Mutating a minibinder against a carboxymuconolactone decarboxylase-like protein

The target was a carboxymuconolactone decarboxylase-like domain-containing protein from Pseudomonadota: MNKRELGEQRLKDVLGEKALEIINQRLGAISPDFANYIVEFTYGELYARRGLTDKSKELAAVTSLLAQHIFGLPLRSHFIGMINVGWQKEEIIELLIFLMNYLGAPTIVEAFVVLAETLKEAID

The starting minibinder was: MSEEFLRRVERDKGPRAVALFLAINGDAEGYLRVKAQADDEDAEKIDLIWPLFFDDDGNYLMKR

Predicted starting complex, target first:
């Protein structure tokens, strides 16, 4: 399996088929090279490394995005990623509660809004 | 949680933060009161958070 094929498979496994379509269509329209970088490096190399479980990678990704105040599509995608790699909804809620001590209440309020929106859309 | 604490939270962080603190403590009645007093935008977001913590009857989902 070449780097592109592995990256597409890992991206689908973690974020789902719809996320791959969005990256190829939206980022690919703006910068094909950057879209390829996401697929081949991020997912084909970083997510293919075995030093962390997928659950641990998603924990790190979501926590890092929140610390940077990134609440858009990247956060929504990685909340979905947490579910796909085996996080229970209750565990995600507990993580956000715990993070209040480090990231502050306003940040975590917004994180809860995004989580609620994400889960509502996924159910529908 | 004291009335004074919640007033400080609302002043400094807003009604969404008050609602979240009430939800973490399982206080469905307090949550609904904060929603009822919030403007439309805040009430909408407060409503979105409700199902993460409470069922349709107001029972708390995060019990140990």

All the structures and binding outcomes that follow were computed, and none was measured.

Round 1. With F21W and L48E, computed binding went far down from the starting design, which remained our reference. Binder F21 had rested against target M100 and A105, whereas the bulkier tryptophan only grazed M100. Binder L48 had lain against target E117, so glutamate there brought two negative charges together. Poor fit and repulsion were both plausible causes.

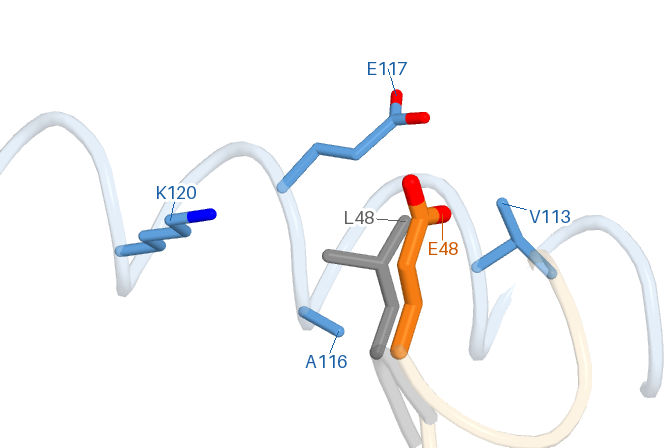
L48E is shown near target V113, A116 and E117, with the old side chain gray, the new one orange and target residues blue. Throughout, dashed lines are the polar contacts of just the one model drawn; the discussion ignores those that don't recur across predictions.

Round 2. I49M with F53V made a poorer predicted binder than the reference. Methionine kept the isoleucine's contacts with target F112 and V113. The binder's F53 ring, however, had met target I93 and F112, and the short valine hardly reached I93. That lost hydrophobic packing seemed the likelier cause.

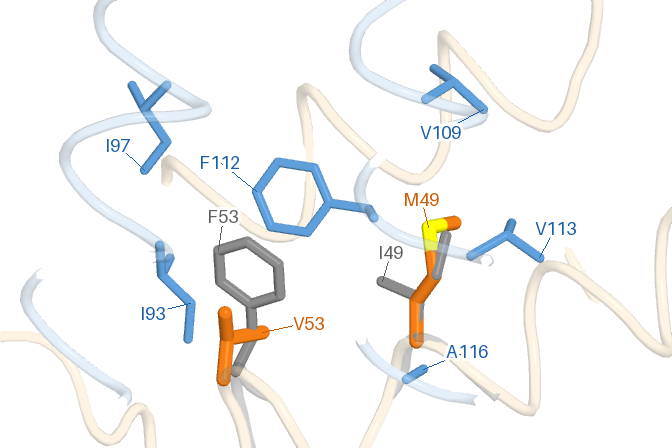
I49M and F53V are shown with target I93, F112 and V113.

Round 3. A17I and I24P came next, and predicted binding was weaker. Isoleucine reached target A105, P106 and V109, where alanine had only brushed V109. Proline kept target I97 but lost M100, and may have strained the binder's second helix, since it lacks a backbone amide hydrogen. Nearby, binder K13 and F21 came away from target P106 and A105, respectively.

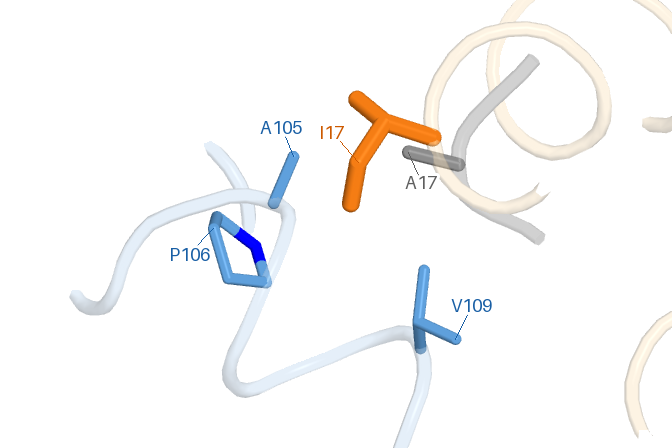
A17I is shown with target A105, P106 and V109.

Round 4. The pair L48F and L52N was far inferior by the score. In the reference, both leucines sat on the binder's fourth helix, L48 against target E117 and L52 among target I93, F112, L115 and A116. The variant could not be placed reliably on the target, so its contacts were unknown, but a polar asparagine probably suited that greasy patch badly.

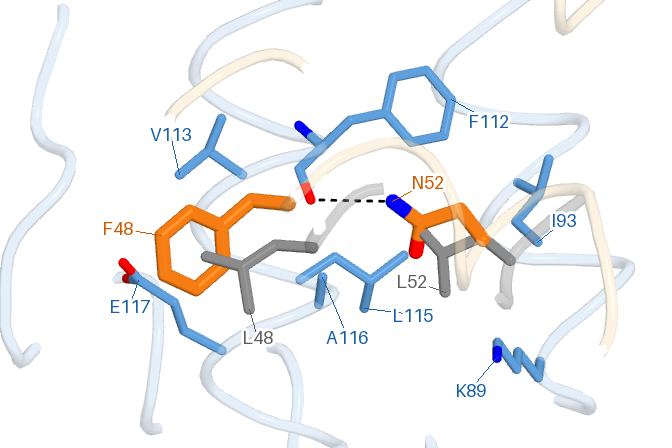
L52N and L48F are shown with target I93, F112, L115, A116 and E117.

Round 5. After L52I and F53Y, computed binding went down sharply. Both original residues had leaned on target I93 and F112, and the variant had no dependable binding position. Although these mutations looked conservative, isoleucine branches closer to the backbone than leucine, and tyrosine adds a hydroxyl that is costly to bury. Either could have spoiled a close fit.

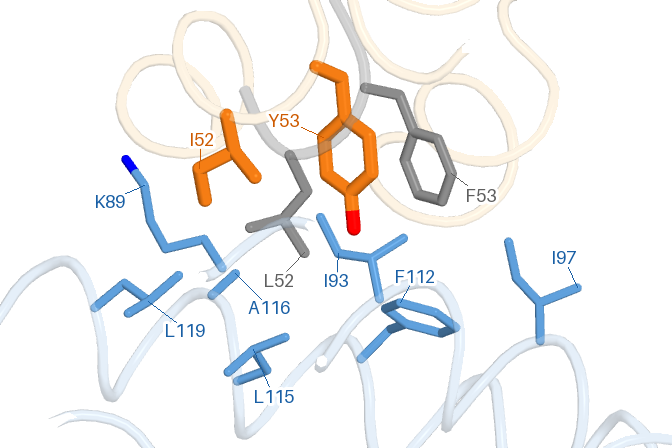
L52I and F53Y appear beside target I93, I97, F112 and L115.

Round 6. K45W together with L52F gave a much poorer predicted binder, whose placement was uncertain. Binder K45 had lain along target V113 and formed a salt bridge with target E117, a pairing that tryptophan cannot make. Phenylalanine kept binder position 52 hydrophobic, but may have been too bulky for the space leucine had filled.

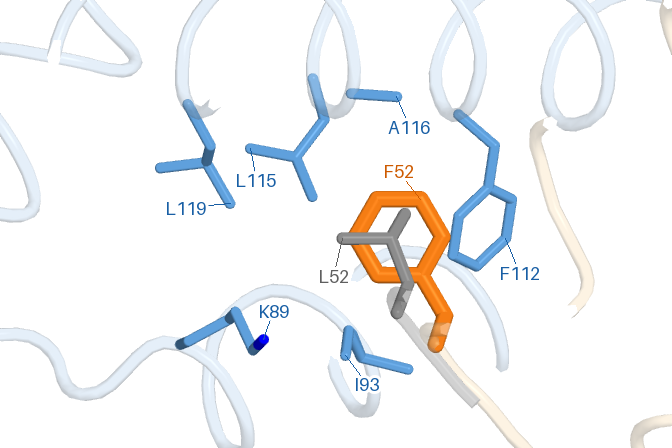
L52F is shown with target I93, F112, L115 and A116.

Round 7. A17Q and F21Y left predicted binding about level, and the reference stayed. Glutamine made fuller contact than alanine, reaching target A105 and V109, while tyrosine kept target M100 but lost A105. Binder K13 and R16 also let go of target P106 and V109. The gains and losses may simply have cancelled.

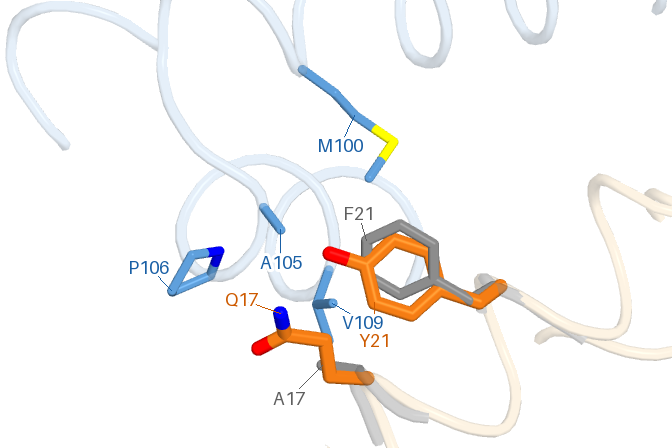
F21Y and A17Q appear with target M100, A105, P106 and V109.

Round 8. With K13M and L52P, predicted binding was far weaker. Binder K13 had touched target P106, and L52 had occupied the patch around target F112, but no trustworthy arrangement emerged for the variant. Proline was the stronger suspect, because it removed leucine's reach and could also have distorted the fourth helix.

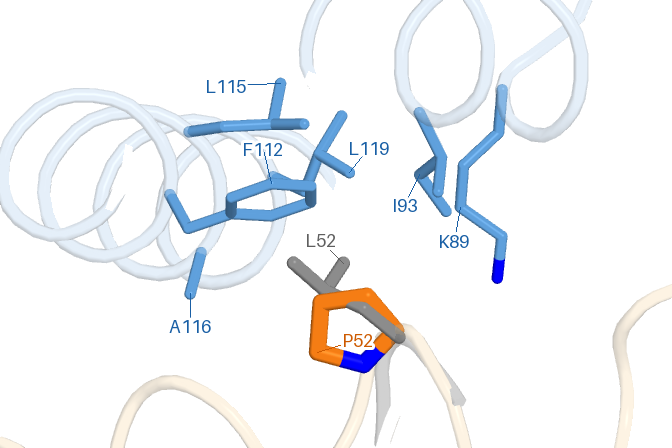
L52P is shown with target I93, F112, L115 and A116.

Round 9. Combining I24G and I49K sent computed binding far down and left the bound geometry unresolved. Binder I24 had covered target I97 and M100, and binder I49 had covered target F112 and V113. Glycine offered no side chain, and lysine put a charge where a nonpolar group had been, so both halves of this hydrophobic surface may have suffered.

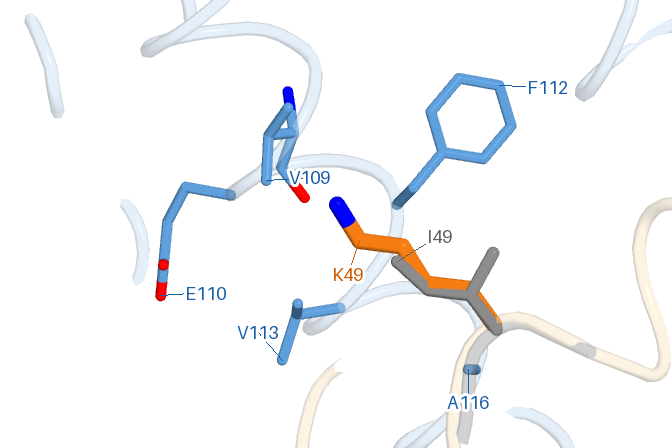
I49K, laid onto the earlier design's pose, is shown with target V109, F112 and V113.

Round 10. I24G, this time with K45R, was far inferior to the reference by the score. There was no reliable complex from which to read contacts. Arginine preserved the positive charge that had paired with target E117, so suspicion fell more on glycine, which removes packing and tends to loosen helices. It had not been tested alone, however.

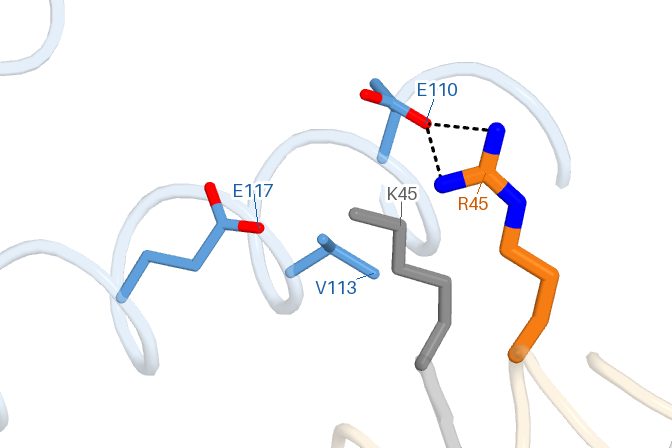
K45R is shown with target E110, V113 and E117.

Round 11. R16H and L52Y produced a much poorer predicted binder, with no settled position on the target. Binder R16 had rested on target V109, and L52 on the nonpolar patch around target I93 and F112. Tyrosine's size and hydroxyl may both have been unwelcome there, consistent with the steep losses that accompanied the other replacements of L52.

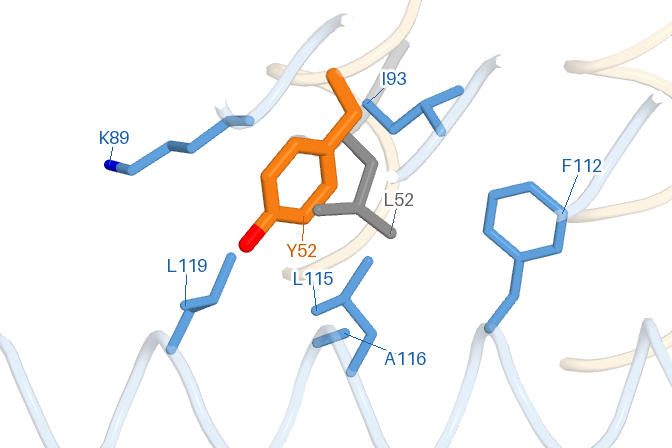
L52Y is shown with target I93, F112, L115 and A116.

Round 12. F21V was paired with P51D, and computed binding went down. Valine made no lasting contact where phenylalanine had reached target M100 and A105. Binder position 51 only skimmed target K89 both before and after, so the new negative charge earned no salt bridge. Losing the ring was the more visible explanation.

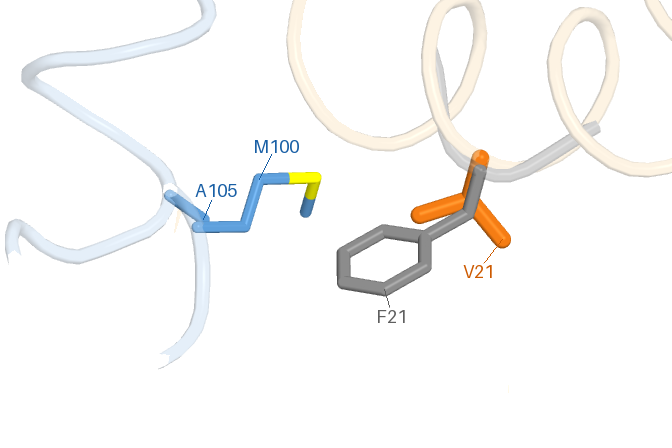
F21V is shown with target M100 and A105.

Round 13. E10H with F21Y gave a better predicted binder, which became the reference. Neither residue at binder position 10 held a contact with the target. Tyrosine this time kept both target M100 and A105, and binder L48 picked up target A116. The contacts did not reveal which mutation mattered, especially as F21Y had brought no gain alongside A17Q.

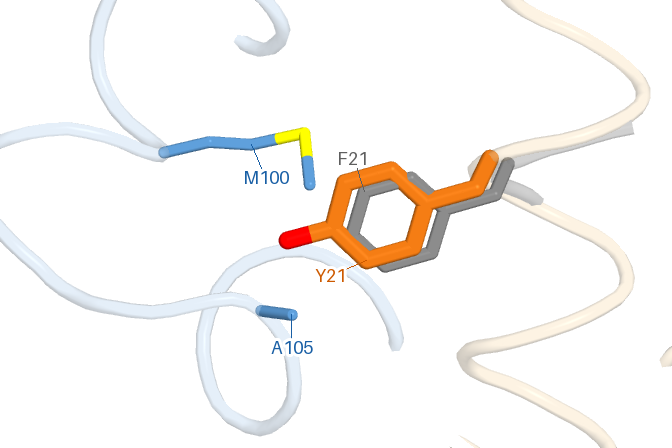
F21Y is shown with target M100 and A105.

Round 14. When K13E and A17S were added, predicted binding was stronger, and both were carried forward. Glutamate lay against target P106 just as lysine had. Serine lightly touched target A105 and V109, like the alanine before it, and now brushed P106 as well. Such small differences in contact did not explain the gain.

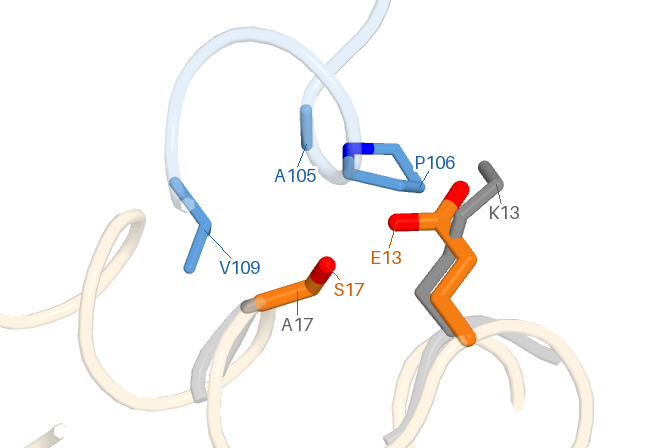
K13E and A17S appear with target A105, P106 and V109.

Round 15. Y21H and L48D were together far inferior by the score. Histidine held target M100 but lost A105. Aspartate gave up leucine's contacts with target A116 and E117 and set a negative charge near E117, which also lost its salt bridge to binder K45. A new bridge from binder R16 to target E110 did not compensate. As in the first round, repulsion was a likely contributor.

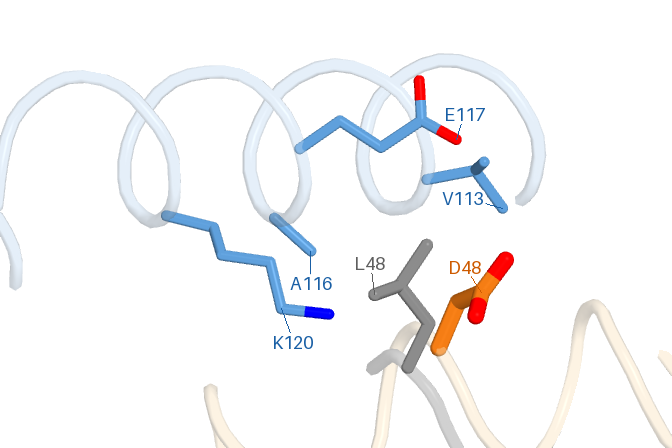
L48D is shown with target V113, A116, E117 and K120.

Round 16. With E13L and K45H, computed binding went down. Leucine kept the contact with target P106, and histidine kept the one with target V113, but the salt bridge to target E117 disappeared. Being shorter than lysine and mostly neutral, histidine was probably a poorer partner for this acidic stretch, though E13L could also have cost something.

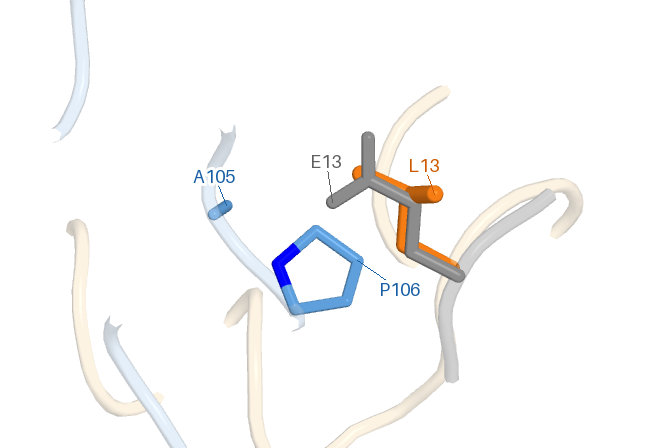
E13L is shown with target A105 and P106.

Round 17. S17R and M62R made predicted binding much weaker. Binder R17 pressed against target A105, P106 and V109, while R62, in a binder loop, lost target E90 but kept I93 and formed a salt bridge with E94. Meanwhile, binder E13, R16 and L20 lost contact with target P106, V109 and M100, respectively. The long arginine at position 17 may have pushed its neighbours away.

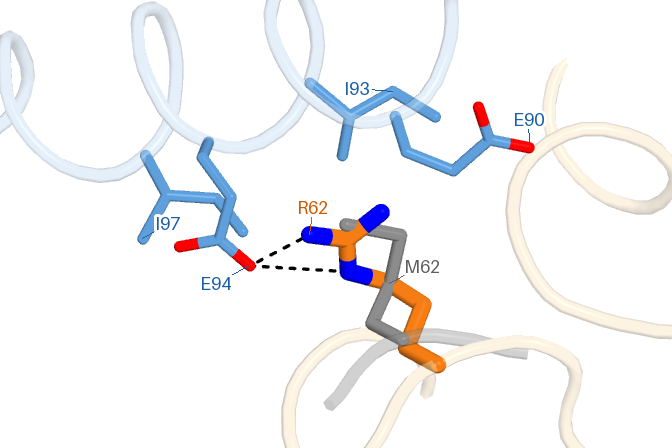
M62R is shown with target E90, I93 and E94.

Round 18. R16A plus I24V was superior by the score and became the reference. The smaller side chains kept their partners, alanine on target V109 and valine on target I97 and M100. Binder F53 gained target I97, binder K45 moved its salt bridge from target E117 to E110, and binder L48 left target A116 and E117. The trimming may have let the helices settle differently, but neither mutation could be credited alone.

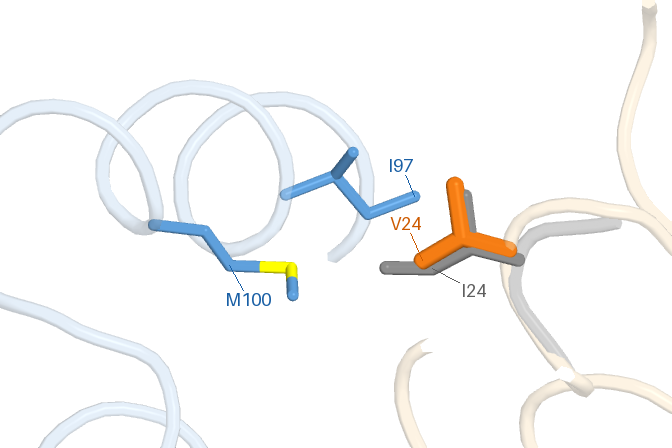
I24V is shown with target I97 and M100.

Round 19. E13L and I49L yielded a poorer predicted binder. Binder L13 still met target P106, L49 still met target F112 and V113, and binder L48 even gained target V113, A116 and E117. The contacts therefore did not account for the decline. E13L had now appeared in two weaker designs, each time with another mutation.

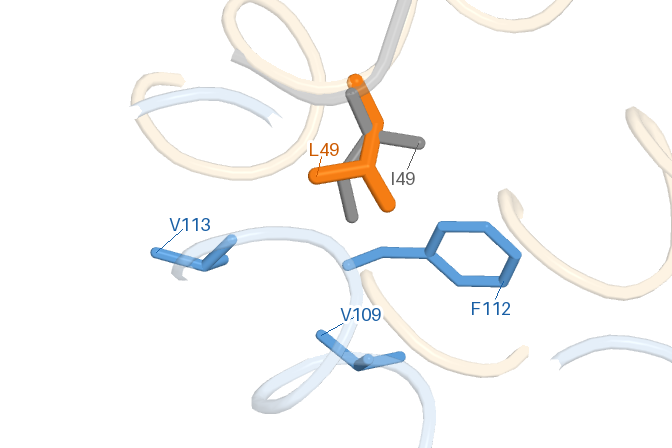
I49L is shown with target V109, F112 and V113.

The best design was the reference from round 18, a far better predicted binder than the start, with a confidently modelled interface. It carried E10H, K13E, R16A, A17S, F21Y and I24V: MSEEFLRRVHRDEGPASVALYLAVNGDAEGYLRVKAQADDEDAEKIDLIWPLFFDDDGNYLMKR

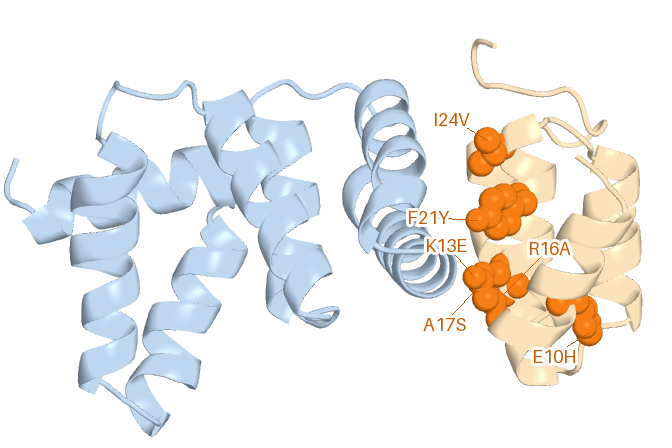
The final complex is shown with the target pale blue, the binder pale orange and the mutated side chains as orange spheres.

For this target, the predictions favored a closely fitted hydrophobic face built from two binder helices. On the fourth helix, I49, L52 and F53 covered target I93, I97, F112, V113 and A116. On the second, L20, an aromatic Y21 and a compact, branched V24 covered target I97, M100, A105, I108, V109 and F112. Around that core, the preferred design had glutamate at 13, small residues at 16 and 17, lysine at 45 within reach of a target glutamate, and methionine at 62 against target E90, I93 and E94.

Because mutations came in pairs, the lesson at any one position remained an inference. With that caution, the predictions favored keeping binder L52 above all, along with I49 and F53. They argued against an acid at binder position 48 near target E117, glycine or proline at 24, and anything at 21 much larger or smaller than phenylalanine or tyrosine.